Mutations in a minibinder modelled against the ParE toxin

Target, plasmid stabilization system protein ParE from the Chryseobacterium group: MKKVEWTLRAKKEFDNTFNYWINHNKSDIYSQKLLDETLRKVNLIAENPLVGEVVFRNSRRVLVLENFSVVYRPTKNIIKINAFFDNRRDPKAL

Starting binder, 89 residues: NGMTKSQEVAVVRLIEFLLKGQSKEVLRENAARLERVEAEARRKGPSKTAEFELVLVSADGTETYTQKLPNTDAAAKEALRIARALAAQ

A model of the two together, with the target as the first chain:
Amino acid sequence: MKKVEWTLRAKKEFDNTFNYWINHNKSDIYSQKLLDETLRKVNLIAENPLVGEVVFRNSRRVLVLENFSVVYRPTKNIIKINAFFDNRRDPKAL
Amino acid sequence: NGMTKSQEVAVVRLIEFLLKGQSKEVLRENAARLERVEAEARRKGPSKTAEFELVLVSADGTETYTQKLPNTDAAAKEALRIARALAAQ
């Protein structure tokens, strides 16, 4: 099971998304579910680094709650989480 | 301050997520900042307009991110507890 490191960019992206949905919904329920499912998927990646679909060279993606993407790069020693985004609001190069 | 119990839990969980993986130096700097916020609240009561800040640093030290959070005594106390616990690991 490899160690997982989030880039500062990916943490900022998650932070922004978490707060966006609280404000949009006037409720924290969905954002807390998003955090739960994101952490669950990251643990799955740590156990199975190749589980995500290849999206570019050695970068892979898993979906969270149908519409969010976690983009990561498995390396020899660690798994780097490089991006987190809402596919509907910010369809990055996937 | 207007936050429900559920909202405070959400903020605390986000704080833990953001701080996890930060260096011990960064965690201690955040803890020191939060100690000052708590000490001021004990002397003068909670500030109605103040937000408190978490400062995150990239792994290579070249970038920072400042997150502003609602200033409630519960959130600040839990943020301090989390920063200290993570720094001690």
């Amino acid at each position: 099971m490899k160690k997982v490191e989030w880039t500062l960019r990916a943490k900022k992206e998650f932070d922004n998304t978490f707060n966006y949905w609280i404000n949009h919904n006037k409720s924290d329920i969905y954002s807390q579910k998003l955090l739960d499912e994101t952490l669950r998927k990251v643990n799955l990646i740590a156990e199975n680094p190749l589980v995500g679909e290849v999206v570019f060279r050695n970068s892979r993606r898993v979906l969270v709650l149908e519409n969010f993407s976690v983009v990561y790069r498995p390396t020899k020693n660690i798994i780097k989480i490089n991006a987190f985004f809402d596919n509907r609001r910010d369809p990055k190069a996937l | 301050n207007g936050m429900t119990k559920s909202q405070e839990v959400a903020v605390v969980r986000l704080i833990e997520f953001l701080l996890k993986g930060q260096s011990k130096e960064v965690l201690r700097e955040n803890a020191a900042r939060l100690e000052r916020v708590e000490a001021e609240a004990r002397r003068k009561g909670p500030s109605k307009t103040a937000e408190f800040e978490l400062v995150l640093v990239s792994a290579d030290g070249t970038e920072t991110y400042t997150q502003k959070l609602p200033n409630t005594d519960a959130a600040a106390k839990e943020a301090l507890r989390i920063a200290r616990a993570l720094a001690a690991q």

The site is a mostly helical surface of ParE, with hydrophobic Trp6, Leu8, Phe14, Phe18, Leu35 and Leu39 alongside polar Lys11, Lys12, Asp15, Asp28, Gln32 and Asp36. The binder meets it with its first helix and two strands. All structures and outcomes here are computed, not measured.

Design 1 introduces p.Gln7Glu, p.Val9Thr and p.Leu80Ala. In the first helix, Gln7 makes a backbone hydrogen bond with target Asp28 and Val9 grazes target Gln32; Leu80, in the third helix, has no lasting target contact. The predicted interface is plausibly more stable, and this design becomes the current lead. Glu7 only brushes Asp28, Thr9 stays peripheral, and binder Leu18 gains packing against target Lys11. These small shifts single out no mutation as the cause.

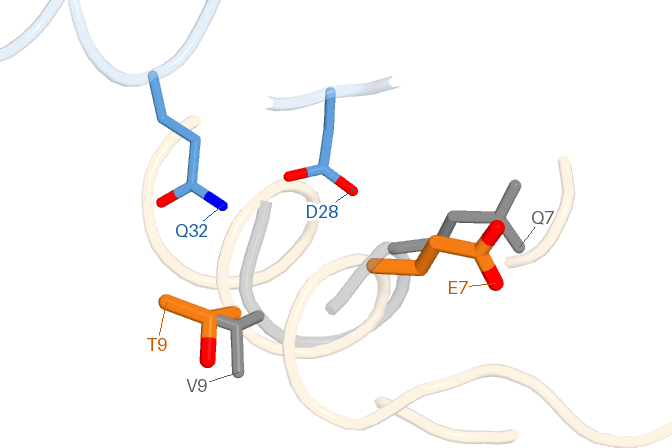
Mutations p.Gln7Glu and p.Val9Thr beside target Asp28 and Gln32, with old side chains gray, new ones orange and target residues blue. Dashes in these pictures mark polar contacts in a single prediction; the text follows the consensus of the predictions, so the two can differ.

Design 2 makes p.Leu14Phe, p.Leu18Lys and p.Leu19Tyr in the first helix. Leu14 rests on target Phe14 and Phe18, Leu18 on Lys11 and Asp15, and Leu19 skims Lys11. Predicted binding falls sharply, and no reliable pose emerges. A ring at position 14 may crowd the target's phenylalanines, while Lys18 could repel Lys11.

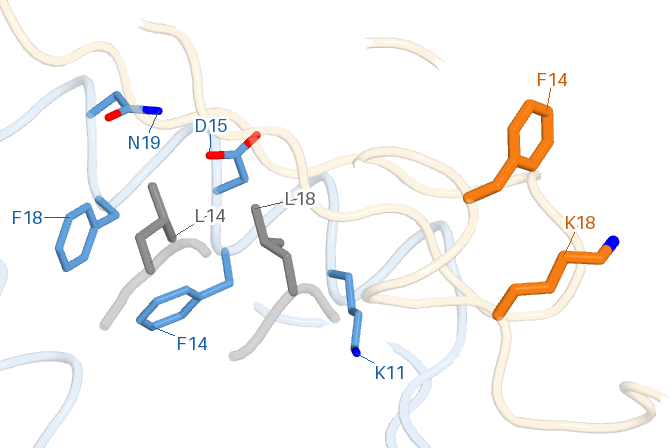
Mutations p.Leu14Phe and p.Leu18Lys, overlaid on the lead's pose, near target Lys11, Phe14, Asp15 and Phe18.

Design 3 combines p.Phe17Val, p.Lys20Arg and p.Val57Ile. Phe17, in the first helix, lies against target Trp6, Lys11, Phe14, Leu35 and Leu39. Loop residue Lys20 has a backbone hydrogen bond with Lys11, and Val57, in the first strand, grazes Leu8. This is probably a much weaker binder than the current lead, and the model cannot place it confidently. The other changes are conservative, so the likeliest cause is that valine underfills the ring's hydrophobic seat.

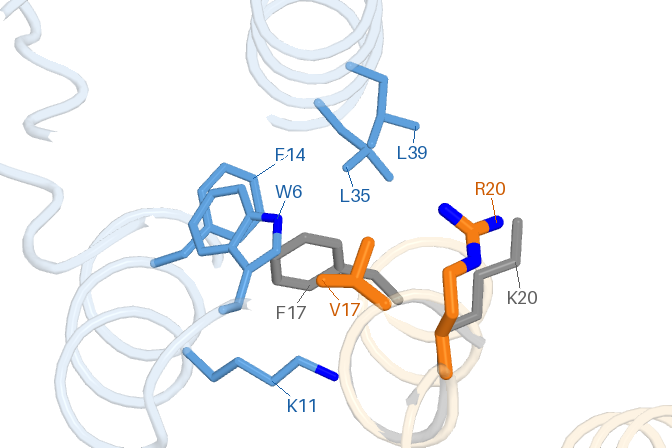
Mutations p.Phe17Val and p.Lys20Arg, overlaid on the lead's pose, with target Trp6, Lys11, Phe14, Leu35 and Leu39.

Design 4 carries p.Val57Lys, p.Gln67Arg and p.Asp73Ile. Val57 is marginal, Gln67 in the second strand hydrogen-bonds to target Asp15, and Asp73 in the third helix has no steady partner on ParE. The modelled interface is about as stable as before, so the lead stands. Arg67 forms a salt bridge with Asp15 and a hydrogen bond to Asn19. Exchanging one exposed polar interaction for another may yield little, since water competes for both.

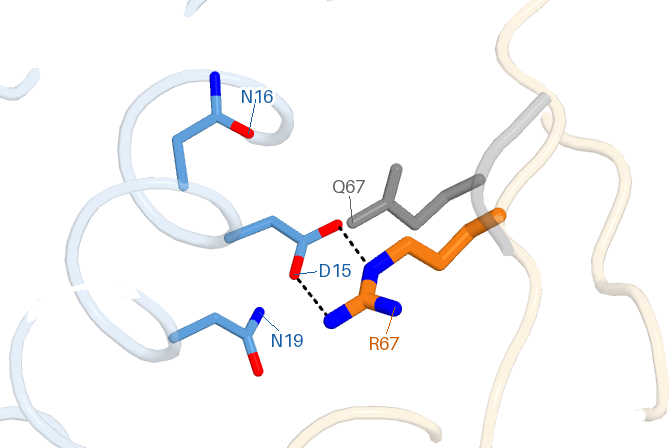
Mutation p.Gln67Arg with target Asp15, Asn16 and Asn19.

Design 5 introduces p.Lys20Gln, p.Tyr65Ser and p.Gln67Glu. Lys20 bonds to target Lys11 through the backbone; Tyr65, in the second strand, covers Leu8 and Lys12 and, like Gln67, hydrogen-bonds to Asp15. Predicted binding stays put, and the lead is unchanged. Gln20 keeps the backbone bond, although Phe17 loses its own, and Ser65 retains only Leu8. Glu67 pairs with Lys12, which may offset the lost contacts and its closeness to the like-charged Asp15.

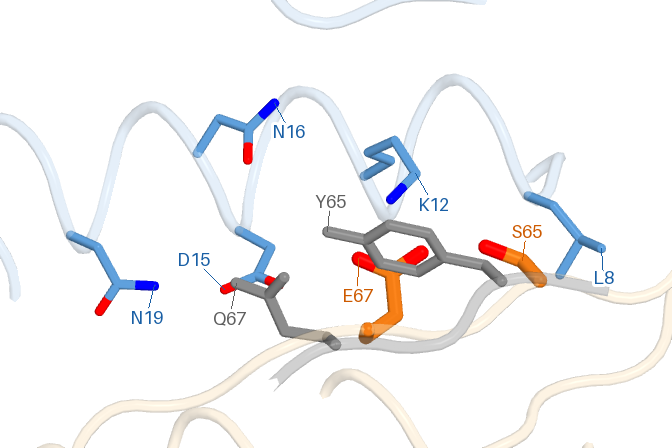
Mutations p.Gln67Glu and p.Tyr65Ser with target Leu8, Lys12 and Asp15.

Design 6 makes p.Glu7Leu, p.Leu14Ile and p.Gln67Glu. Glu7 skims target Asp28, Leu14 sits on Phe14 and Phe18, and Gln67 engages Asp15. The binder is expected to be far weaker than the current lead and finds no dependable pose. Glu67 is tolerated in design 5, so suspicion falls on the helix, where β-branched isoleucine may fit the aromatic surface poorly.

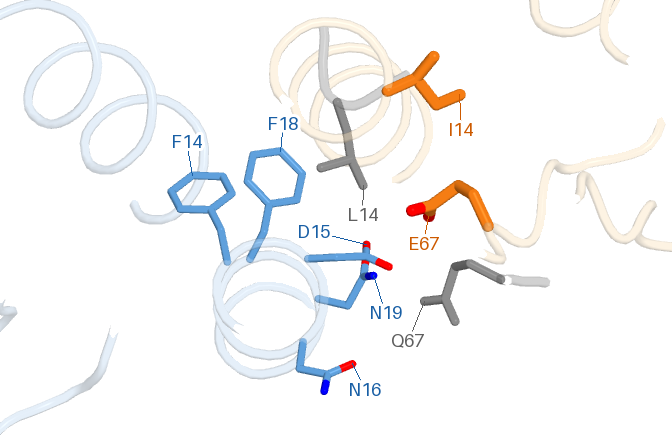
Mutations p.Leu14Ile and p.Gln67Glu, overlaid on the lead's pose, near target Phe14, Asp15 and Phe18.

Design 7 combines p.Arg13Tyr, p.Tyr65Leu and p.Gln67His. Arg13, in the first helix, hydrogen-bonds to target Gln32, lies along Leu35 and forms a salt bridge with Asp36; Tyr65 and Gln67 both bond to Asp15. The predicted interface is much less stable. Leu65 keeps Leu8 and Lys12 and His67 keeps Asp15, but Tyr13 only brushes the target, and binder Ser6 loses its backbone bond with Gln32. Losing arginine's reach and charge is the likeliest cause.

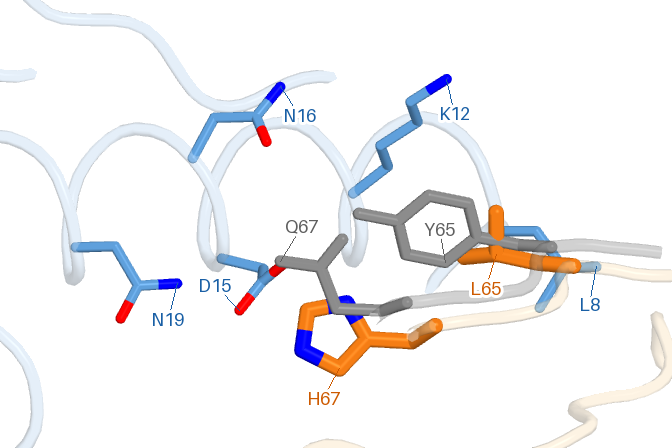
Mutations p.Tyr65Leu and p.Gln67His with target Leu8, Lys12 and Asp15.

Design 8 carries p.Arg13Glu, p.Lys20Gln and p.Tyr65Arg, at positions that meet target Asp36, Lys11 and Lys12, respectively, among others. Predicted binding drops steeply, leaving no credible pose. Gln20 is tolerated in design 5, whereas Glu13 would face Asp36 and Arg65 would approach Lys12, each a possible repulsion.

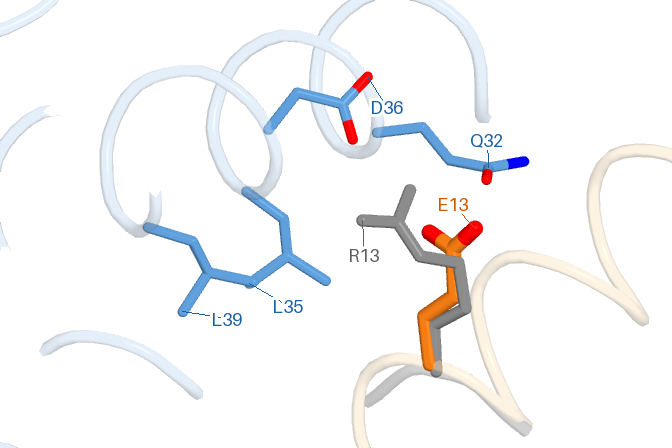
Mutation p.Arg13Glu, overlaid on the lead's pose, with target Gln32, Leu35, Asp36 and Leu39.

Design 9 introduces p.Glu7His, p.Leu18Asn and p.Val57Trp. Glu7 and Val57 graze target Asp28 and Leu8, while Leu18 lies on Lys11 and Asp15. This is probably a far weaker binder than the current lead. The pose shifts, none of the new residues holds a contact, and binder Ser6 and Arg13 lose their hydrogen bonds. Asparagine, polar and a poor helix former, may unsettle the helix end, though tryptophan's bulk could contribute.

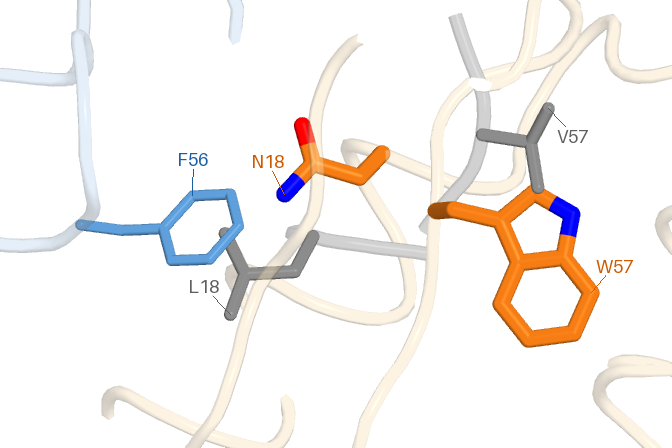
Mutations p.Leu18Asn and p.Val57Trp with target Phe56, the earlier binder overlaid on this design's pose.

Design 10 makes p.Leu56Arg, p.Ala59His and p.Glu63Met. Leu56, in the first strand, packs against target Leu8, while loop residues Ala59 and Glu63 skim Glu5 and Leu8. The modelled interface is far less stable, with no settled pose. Arginine plausibly puts a charge where Leu8 needs a nonpolar partner.

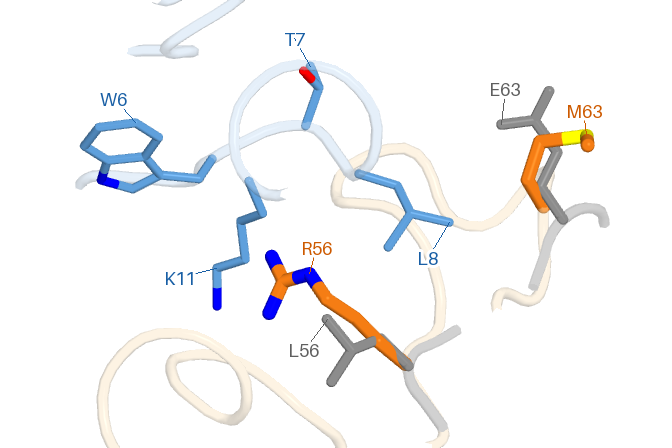
Mutations p.Leu56Arg and p.Glu63Met, overlaid on the lead's pose, with target Trp6, Thr7, Leu8 and Lys11.

Design 11 combines p.Arg13Val, p.Val57Trp and p.Tyr65Asp. Arg13 spans target Gln32, Leu35 and Asp36, Val57 borders Leu8, and Tyr65 reaches Leu8, Lys12 and Asp15. Predicted binding goes down greatly, and the placement is uncertain. Valine cannot replace the salt bridge, Asp65 may repel Asp15, and Trp57 is shared with design 9, so blame cannot be apportioned.

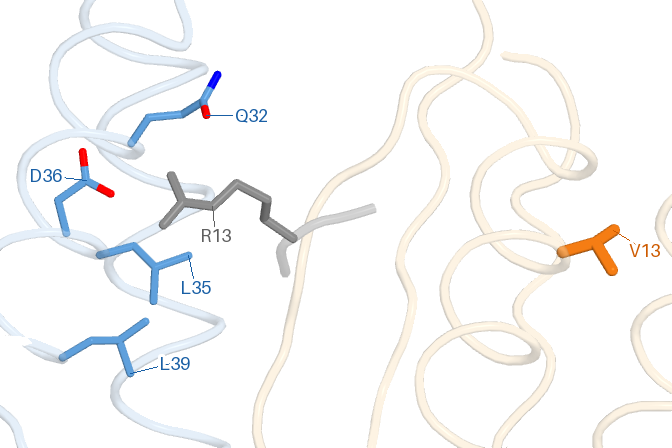
Mutation p.Arg13Val, overlaid on the lead's pose, with target Gln32, Leu35, Asp36 and Leu39.

Design 12 carries p.Ser6Asp, p.Ala10Ser and p.Lys20Ile. Early in the first helix, Ser6 hydrogen-bonds to target Asp28 and Gln32, and Ala10 tucks against the same residues; Lys20 bonds to Lys11. The binder is expected to be weaker than the current lead. Ile20 keeps the backbone bond and Ser10 gains hydrogen bonds to Asp28 and Gln32, but Asp6 loses both of serine's, plausibly because it is repelled by Asp28.

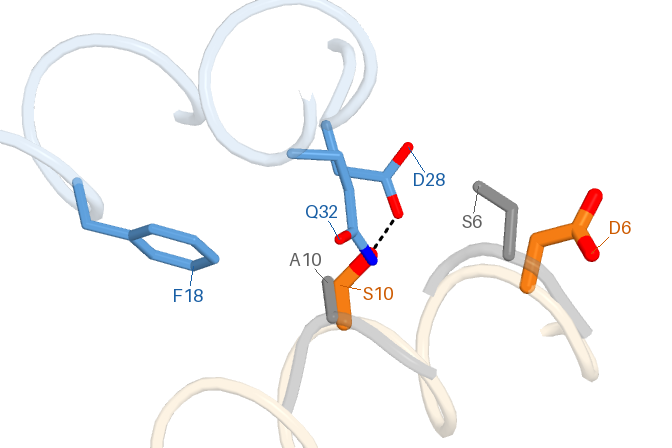
Mutations p.Ala10Ser and p.Ser6Asp with target Phe18, Asp28 and Gln32.

Design 13 introduces p.Arg13Lys, p.Phe17Arg and p.Tyr65His. Arg13 pairs with target Asp36, Phe17 fills the patch around Phe14, and Tyr65 bonds to Asp15. The predicted interface is much less stable and cannot be modelled with confidence. Burying a charge at position 17 is probably costly, so this says little about whether lysine could serve at 13.

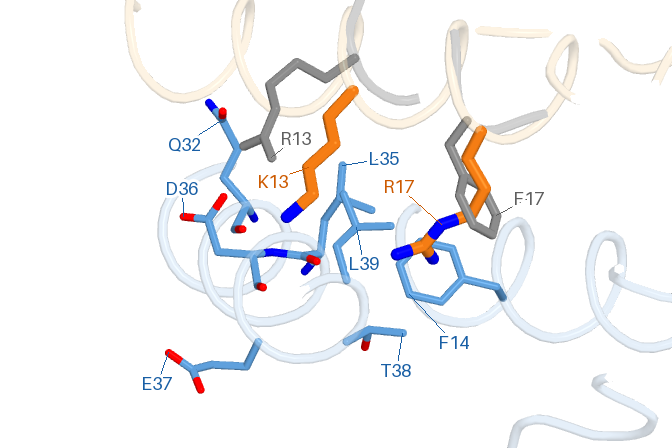
Mutations p.Phe17Arg and p.Arg13Lys, overlaid on the lead's pose, near target Phe14, Leu35, Asp36 and Leu39.

Design 14 makes p.Ser47Arg, p.Thr64Ile and p.Leu69Tyr. Loop residue Ser47 has no steady target contact, and in the second strand Thr64 and Leu69 graze target Leu8 and Asp15. Predicted binding goes up, and this becomes the current lead. Tyr69 packs against Asp15 and hydrogen-bonds to it, while Arg47 and Ile64 add no contacts. The longer, hydroxyl-tipped side chain is the likeliest contributor, though it is not tested alone.

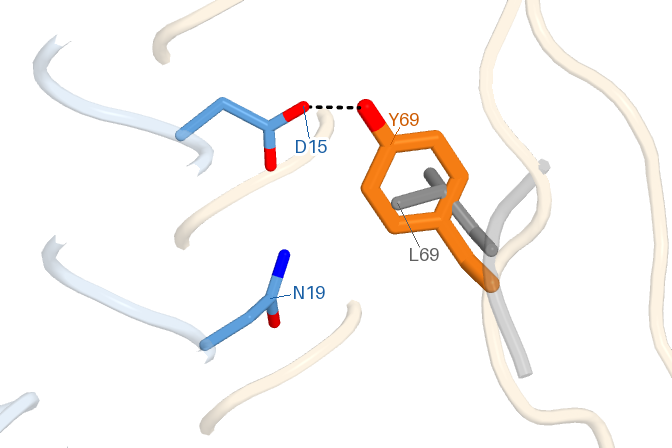
Mutation p.Leu69Tyr with target Asp15 and Asn19.

Design 15 combines p.Thr9Arg, p.Leu14Arg and p.Val57Lys. Thr9 and Val57 skim target Gln32 and Leu8, and Leu14 rests on Phe14 and Phe18. This is probably a weaker binder than the current lead. Arg14 reaches Asp15 and Asn19 and keeps Phe18, but leaves Phe14. Binder Phe17 slips from Leu35 and Leu39 toward Lys11, and Tyr65 loses its hydrogen bond. The new polar contacts apparently do not repay the lost packing.

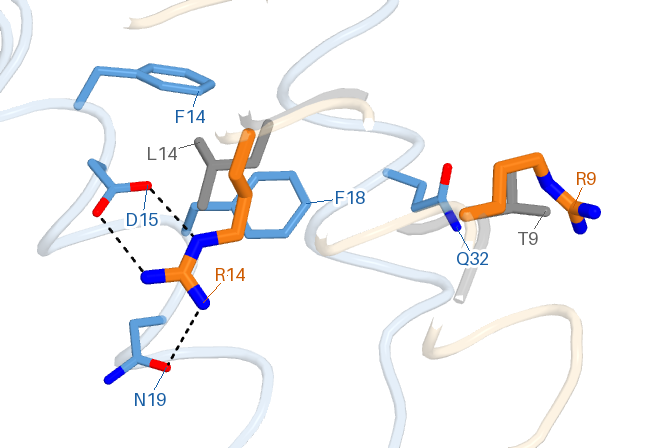
Mutations p.Leu14Arg and p.Thr9Arg with target Phe14, Asp15, Phe18, Asn19 and Gln32.

Design 16 carries p.Gly2Thr and p.Gln22Glu in loops and p.Ala32Arg in the second helix, none of which has a steady target contact beforehand. The modelled interface is far less stable. Glu22 gains a salt bridge with target Lys11, and binder Leu14 now packs against Asp15 while Tyr69 ceases to. These contacts do not explain so large a loss.

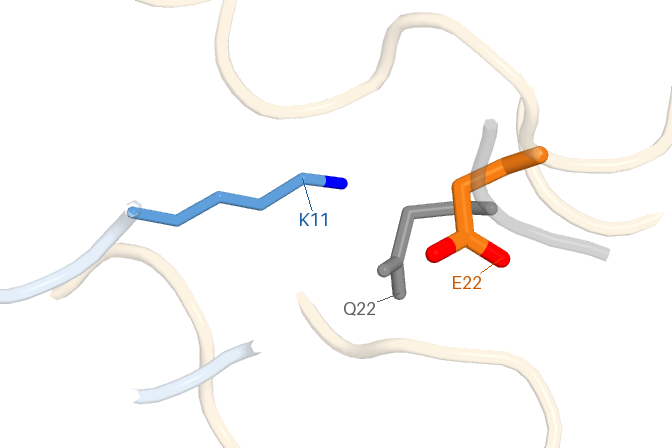
Mutation p.Gln22Glu with target Lys11.

The best overall is design 14, which carries p.Gln7Glu, p.Val9Thr, p.Ser47Arg, p.Thr64Ile, p.Leu69Tyr and p.Leu80Ala. It is predicted to bind better than the starting design, through a confidently modelled interface.

Its sequence: NGMTKSEETAVVRLIEFLLKGQSKEVLRENAARLERVEAEARRKGPRKTAEFELVLVSADGTEIYTQKYPNTDAAAKEAARIARALAAQ

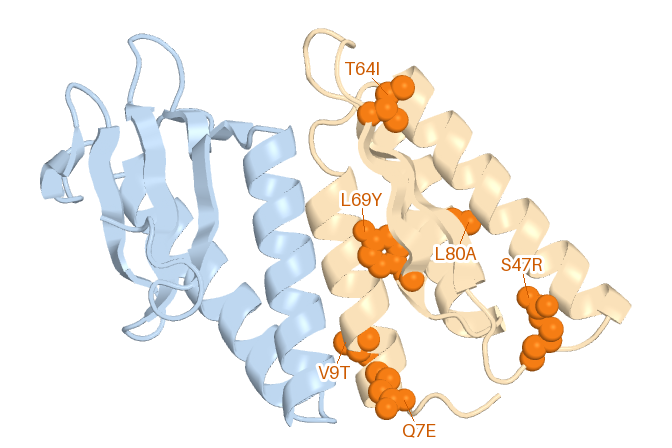
The final complex, with the target pale blue, the binder pale orange and side chains that differ from the start as orange spheres.

Although mutations are only tested in groups, the predictions favor keeping the first helix's binding face intact. That means an aromatic Phe17 against target Trp6, Phe14, Leu35 and Leu39, Leu14 against Phe14 and Phe18, and Leu18 against Lys11 and Asp15. It also means a long, cationic Arg13 reaching Gln32 and Asp36, and small, uncharged Ser6 and Ala10 beside Asp28. On the strands, they favor nonpolar Leu56 against target Leu8 and a hydrogen-bonding Tyr69 at Asp15, supported by Tyr65. Binder positions 20 and 67 appear more permissive. They disfavor acidic residues facing target Asp28 or Asp36, charged or reshaped side chains in the hydrophobic center, and salt bridges gained at the expense of packing.